The target is a DUF1659 domain-containing protein from Shouchella shacheensis: MTSKLPISTRLGLVMQAGFDEQDNPIVRRSSYAVQSDADLEQLLAVADVFRSLCSLPVTDVTLSENSYLMA

The starting binder is a nanobody: QVQLQESGGGSVQAGGSLTLSCAASGYISSNMAIGWFRQAPGKENEGVAAITWAKGFMTYADSVKGRFTISRDNAKDTVYLRMNSLKPEDTAIYYCASTTRDRRTGARKTYWGQGTQVTVSS

Predicted starting complex, target first:
């Protein structure tokens, strides 16, 4: 029987922190540990709270999942 | 339409514990989430922990995971942050904030508390 065994799940905020001297965007990231069985609606609600802290514009919200593959 | 009031701050020795409360009043939406944040002198605001109102989904910053516990009591409209194993670097003004999202338009509304001081001496 094959399965996945969760290692980590992280909620990410991607923010624009202005531009460098060559007009390239500067990106800043924050991440938070979350439960591996997270409901996507609940994840977005939490992201909304943490977004409200950011003085920088949040351009993306990400979910990063890592697992072992089990046989 | 939501007002938040923090309480429970104070001074403790390193290794000690405190529990903060964030009492919500006014209209409380089922899709509301409440988070705790802190501002230490000379540092940027840091998100600490958050919880969703309906299902109690919890999230923690790495700096506090394993030491702090967020919880809610829907009967009292209150969110708690239990802080254990406190360190001098946990010294900050702690704020709670709530955010709801209008499911139809996607518009977000955020309400802030006034803050409560936590001081941890070595």
């Amino acid at each position: 029987m094959t399965s996945k065994l969760p290692i980590s799940t992280r909620l990410g905020l991607v923010m624009q922190a202005g531009f460098d001297e060559q007009d390239n965007p500067i990106v800043r990231r924050s991440s938070y540990a979350v439960q591996s069985d997270a409901d996507l609606e609940q994840l977005l609600a939490v992201a909304d709270v943490f977004r409200s802290l950011c003085s920088l514009p949040v351009t993306d919200v990400t979910l990063s999942e890592n697992s072992y593959l089990m046989a | 339409q939501v007002q938040l009031q923090e309480s429970g701050g104070g001074s403790v020795q390193a290794g000690g514990s405190l529990t903060l409360s964030c009492a919500a009043s006014g209209y409380i939406s089922s899709n509301m989430a409440i988070g705790w944040f802190r501002q230490a002198p000379g540092k940027e605001n840091e998100g600490v922990a958050a919880i969703t109102w309906a299902k109690g989904f919890m999230t923690y910053a790495d700096s506090v995971k394993g030491r702090f516990t967020i919880s809610r009591d829907n009967a009292k409209d209150t969110v708690y942050l239990r802080m254990n194993s406190l360190k001098p670097e946990d010294t900050a003004i702690y704020y709670c904030a709530s955010t709801t999202r209008d499911r139809r338009t996607g518009a977000r509304k955020t309400y802030w508390g006034q803050g409560t001081q936590v001081t941890v001496s070595s």

The target's site combines helical residues from Gln42 to Leu53, strand residues Arg10, Arg28, Tyr32 and Ala33, and loop residues Val34, Gln35, Ala38 and Asp39. Numbering is sequential along each chain. All structures and outcomes here are model predictions, untested by experiment. Each round makes one swap in the nanobody and compares it with the parent sequence, the best design so far.

Does Ala107→Arg qualify as a predicted improvement in binding? It doesn't; computed binding is flat. Neither side chain at this CDR3 position keeps in contact with the target, so the added charge presumably has no partner.

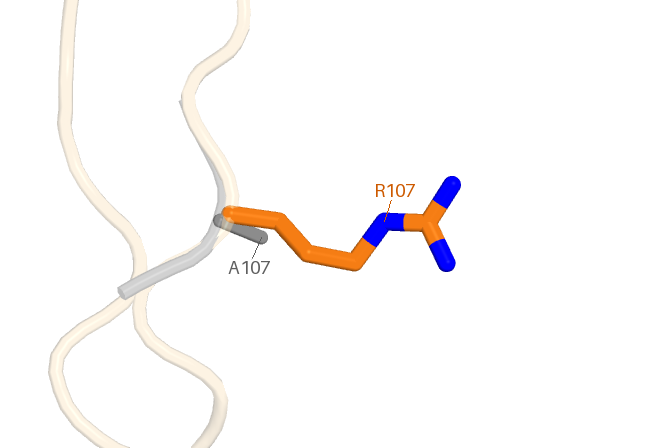
Ala107→Arg, with no target residue near enough to draw; close-ups show the old side chain gray, the new one orange and target residues blue. Here and below, any dashes link polar atoms that lie close in one sampled model; some don't hold up in repeat predictions, and the text doesn't count them.

Where does Thr52→Tyr land relative to the parent sequence? Below it in predicted binding. This CDR2 threonine lies against the target's Gln42 and hydrogen bonds to it. With tyrosine, no reliable bound arrangement emerges, perhaps because the ring needs more room than the helix allows.

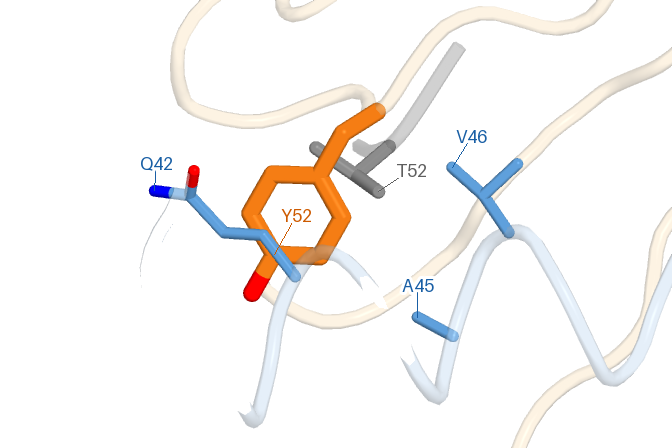
Thr52→Tyr beside the target's Gln42, Ala45 and Val46.

Does Ala97→Gly favour or disfavour binding? It is predicted to do neither. In CDR3, alanine only grazes the target's Val49, while glycine grazes Val49 and Leu53. The binder's Arg108 also leaves the target's Arg51, but these contacts appear marginal.

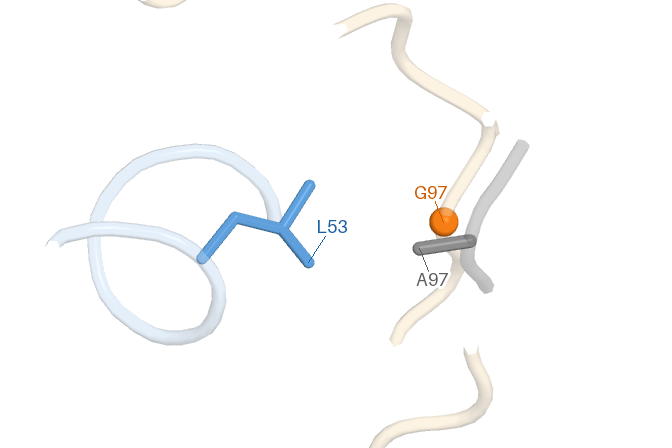
Ala97→Gly beside the target's Leu53.

Is Arg108→Asp worth making for stronger binding? It isn't; predicted binding stays level. The CDR3 arginine rests against the target's Asp48 and the similarly charged Arg51. Aspartate forms a salt bridge with Arg51, and the binder's Thr99 reaches the target's Ser52. However, the binder's Arg101 loses its bridge to Asp48, so gains and losses may cancel.

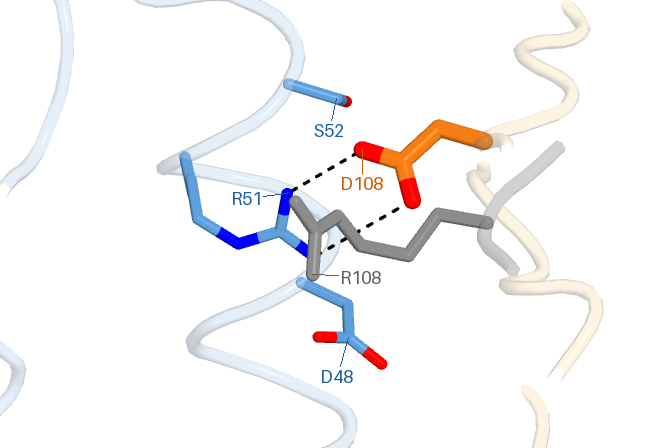
Arg108→Asp beside the target's Asp48, Arg51 and Ser52.

How does Ala33→Leu compare with the parent sequence? It falls far below in predicted binding. This CDR1 alanine sits against the target's Ala45, and leucine leaves the model without a convincing complex. Two facing alanines suggest a close approach with little space for a longer chain.

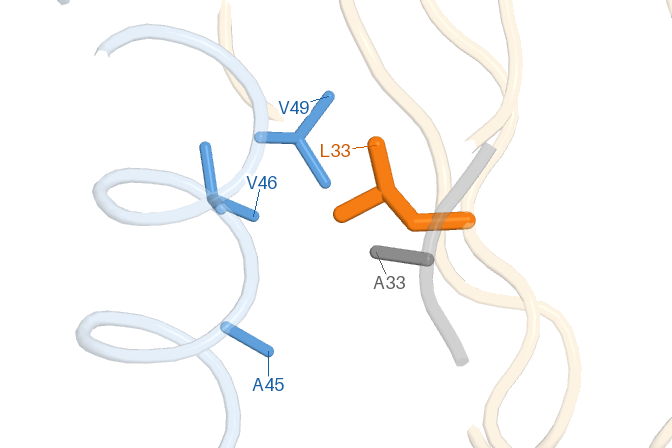
Ala33→Leu beside the target's Ala45, Val46 and Val49.

Does Ala50→Val help or hinder binding? Neither, by prediction. In CDR2, alanine contacts the target's Val46 and Phe50, and valine adds Val49. Meanwhile the binder's Lys65 loses touch with the target's Ala33. This hydrophobic patch seems to accept a slightly larger nonpolar group without rewarding it.

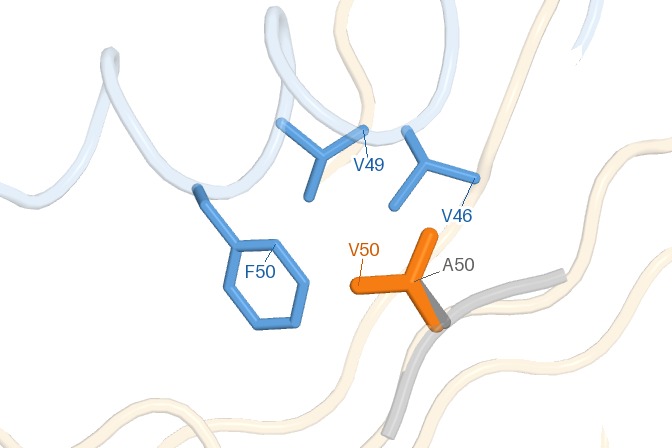
Ala50→Val beside the target's Val46, Val49 and Phe50.

Does Ala50→His count as an improvement? It doesn't; predicted binding drops sharply. Alanine's fit against the target's Val46 and Phe50 gives way to an uncertain binding arrangement. Histidine is bulkier and more polar than alanine or valine, and either property could be costly on this oily surface.

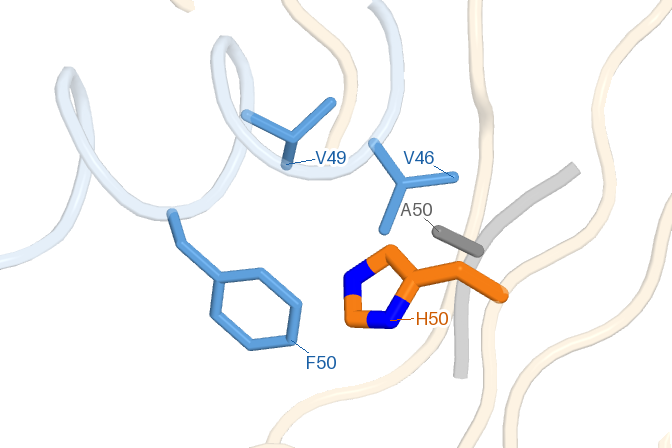
Ala50→His beside the target's Val46, Val49 and Phe50.

Where does Thr59→Leu stand against the parent sequence? Above it in predicted binding, so the swap is carried forward. This CDR2 position keeps the target's Val46 and Phe50 while exchanging Val34 for Tyr32, and the binder's Lys65 leaves the target's Ala33. Removing a hydroxyl from largely nonpolar surroundings may explain the gain.

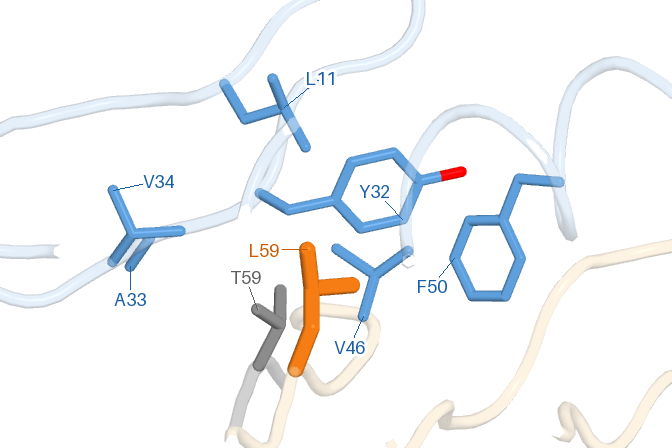
Thr59→Leu among target residues including Tyr32, Val34, Val46 and Phe50.

Does Leu59→Arg favour or disfavour binding? It strongly disfavours it in the model. Leucine nestles against the target's Tyr32, Val46 and Phe50, whereas arginine yields no dependable complex. A long, charged side chain is probably hard to bury there.

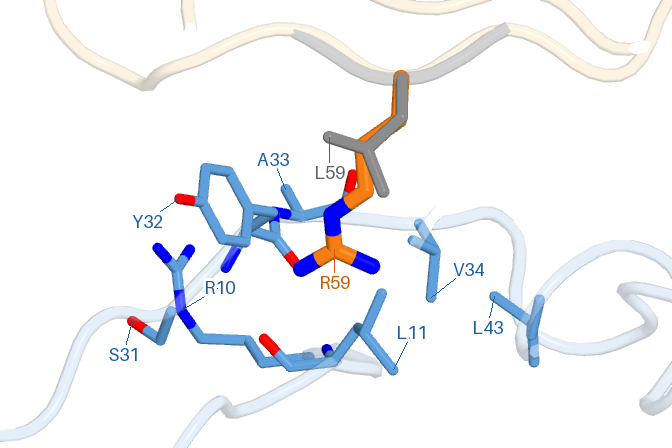
Leu59→Arg, overlaid on the earlier design's pose, near target residues including Arg10, Tyr32, Val34 and Leu43.

Would Ser30→Asp buy any extra binding? It wouldn't; the prediction is essentially unchanged. Neither serine nor aspartate at this CDR1 position makes lasting contact with the target, which likely explains the indifference.

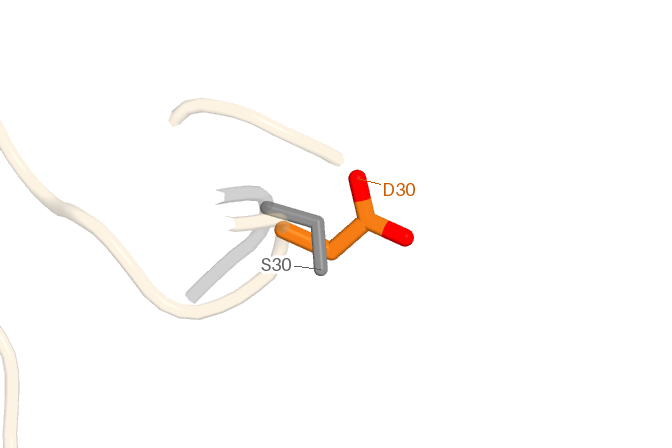
Ser30→Asp, with no target residue close enough to show.

Where does Lys55→Ser land relative to the parent sequence? Below it in computed binding. The CDR2 lysine forms a salt bridge with the target's Asp39 and lies along Gln42. Serine hydrogen bonds to Gln42 but gives up the bridge. The binder's Thr52 also loses its hold on Gln42, and its Phe37 leaves the target's Val49. Lysine's reach and charge may therefore steady more than its own contacts.

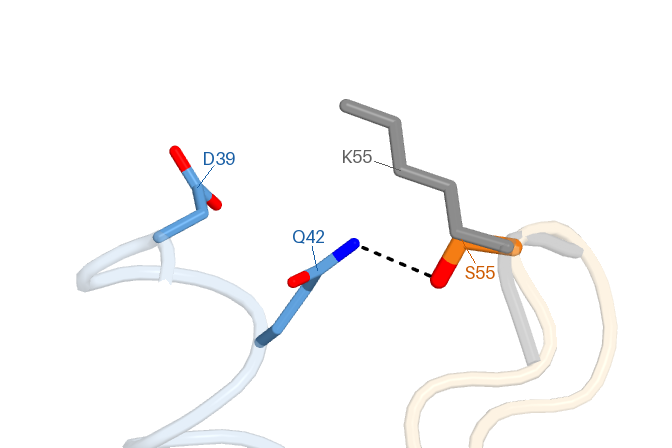
Lys55→Ser beside the target's Asp39 and Gln42.

Is Arg101→Lys good or bad for binding? It is predicted to weaken it. The CDR3 arginine forms a salt bridge with the target's Asp48, which lysine merely brushes, and the binder's Trp112 loses the target's Leu53. Keeping the charge does not preserve the interaction, possibly because lysine presents its hydrogen-bond donors differently.

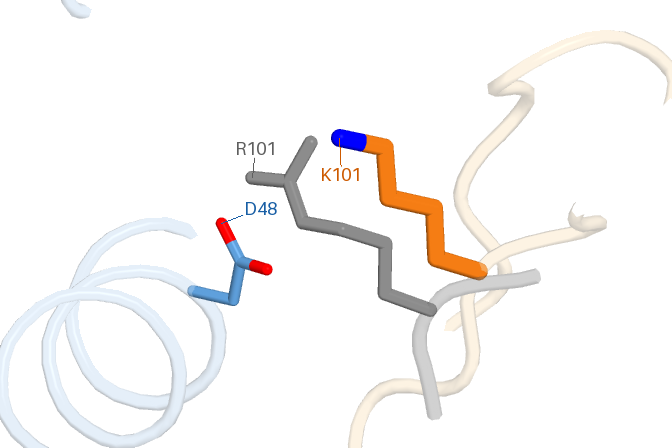
Arg101→Lys beside the target's Asp48.

Does Leu59→Ala qualify as an improvement? It qualifies; predicted binding goes up, and alanine enters the parent sequence. It retains the target's Val46 and Phe50 but releases Tyr32, which the binder's Ala61 now contacts. The binder's Met58 gains a backbone hydrogen bond to the target's Gln35, and its Tyr60 bonds backbone to backbone with the target's Ala33. A small nonpolar side chain plausibly lets the two chains draw closer.

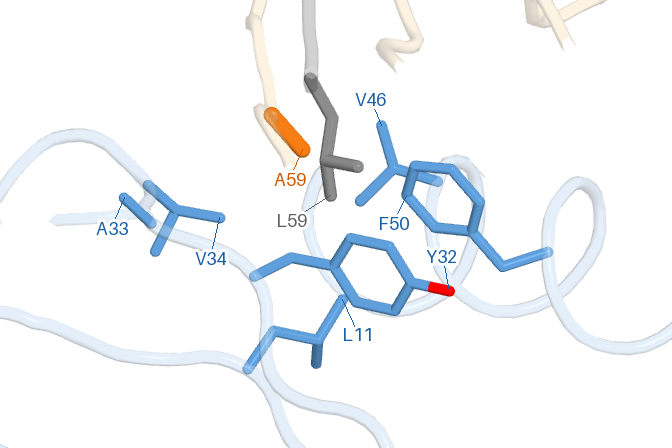
Leu59→Ala among target residues including Tyr32, Ala33, Val46 and Phe50.

How does Phe57→Val fare against the parent sequence? It comes out ahead in predicted binding and is kept. The CDR2 phenylalanine spans the target's Val34, Gln35, Ala38, Gln42, Leu43 and Val46, while valine retains only Ala38, Gln42 and Leu43. The binder's Ala50 and Ala59 also lose Val46. In return, its Lys55 settles against the target's Asp39 and gains a backbone hydrogen bond to Gln42, and its Asn45 meets the target's Leu53. Less bulk may allow a better overall seating.

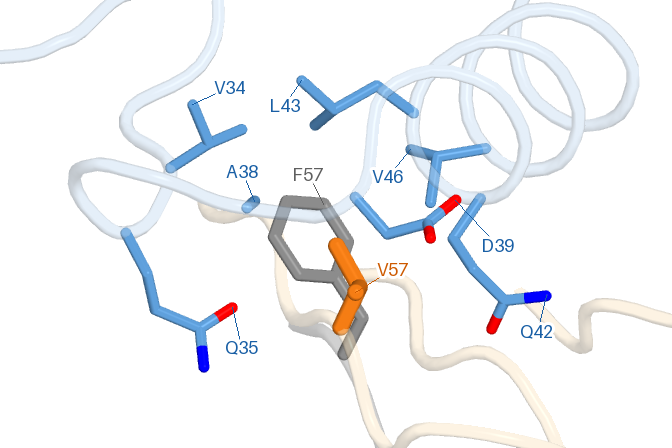
Phe57→Val among target residues including Val34, Ala38, Gln42, Leu43 and Val46.

Does Ala54→Asn favour or disfavour binding? It does neither in the model. Both side chains at this CDR2 position only skim the target's Gln42, so the amide seems to add little. The binder's Ala33 picks up the target's Val46 without evident benefit.

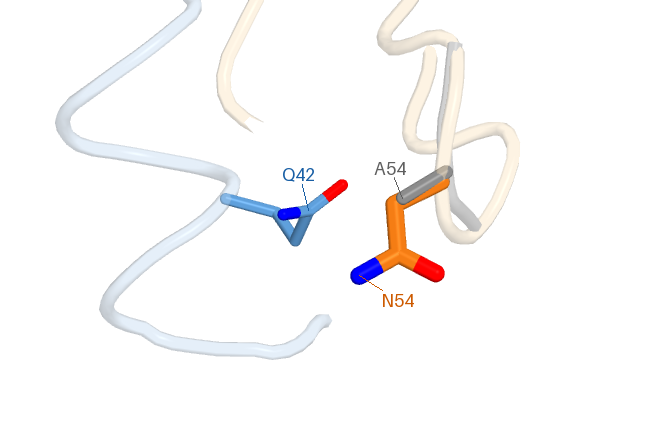
Ala54→Asn beside the target's Gln42.

Is Arg101→Ser worth making for stronger binding? It isn't; predicted binding holds steady. Serine replaces the salt bridge to the target's Asp48 with a hydrogen bond and removes a positive charge near the target's Arg51. The binder's Arg108 leaves Asp48, while its Ser30 gains a backbone hydrogen bond to the target's Gln42 and its Ala33 reaches Val46. Unlike lysine in an earlier parent sequence, serine still engages Asp48, which may matter more than charge.

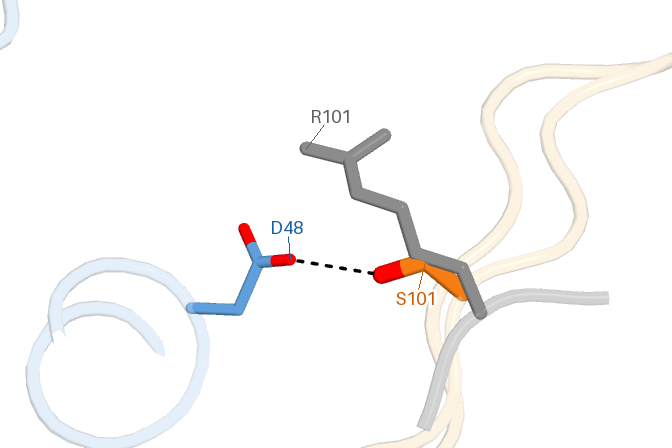
Arg101→Ser beside the target's Asp48.

Where does Ala59→Trp land relative to the parent sequence? Far below it in predicted binding. Tryptophan keeps alanine's contact with the target's Phe50 and adds Tyr32, and the binder's Ala33 gains Val46. Yet the binder's Asn45, Val57 and Met58 lose their packing against the target's Leu53, Leu43 and Gln35, respectively. The large ring probably props the interface apart.

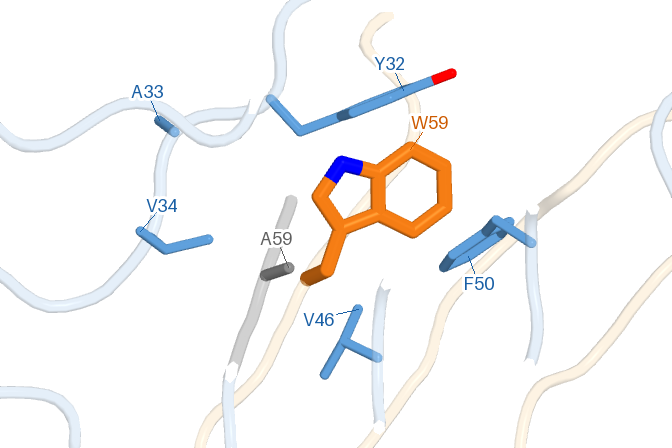
Ala59→Trp among target residues including Tyr32, Val46 and Phe50.

The best design overall carries Phe57→Val + Thr59→Ala, has a confidently modelled interface, and is predicted to bind far better than the start: QVQLQESGGGSVQAGGSLTLSCAASGYISSNMAIGWFRQAPGKENEGVAAITWAKGVMAYADSVKGRFTISRDNAKDTVYLRMNSLKPEDTAIYYCASTTRDRRTGARKTYWGQGTQVTVSS

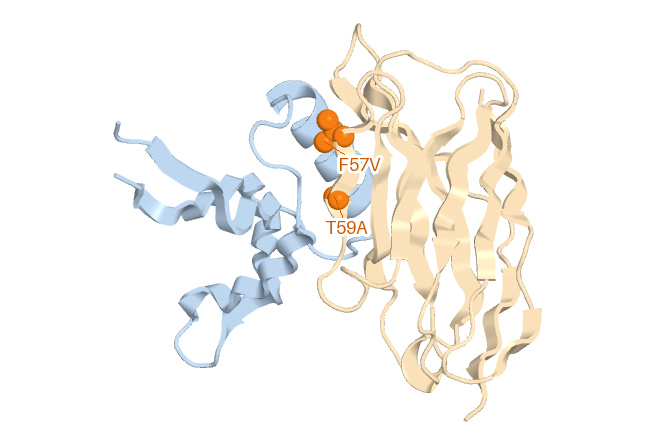
The final complex, with the target pale blue, the binder pale orange and the side chains changed from the start as orange spheres.

What does this target want from a binder? The predictions favour compact side chains that let CDR2 sit close. Valine suits binder position 57, against the target's Ala38, Gln42 and Leu43. Alanine suits position 59, against Phe50, with neighbouring Met58 and Tyr60 making backbone hydrogen bonds. Binder position 33 favours alanine, and position 50 takes alanine or valine.

Around that core, the predictions favour keeping the binder's Thr52 on the target's Gln42 and its Lys55 paired with Asp39. At binder position 101, arginine or serine can engage the target's Asp48. The nanobody's framework supplies Phe37 against the target's Val49, Phe50 and Leu53, plus salt bridges from Glu44 to the target's Arg28 and from Asp62 to its Arg10, though none of these was swapped.

The binder residues to avoid, by prediction, are leucine at 33, histidine at 50, tyrosine at 52, serine at 55, arginine or tryptophan at 59, and lysine at 101. Throughout, a close fit appears to count for more than a larger side chain touching more of the target.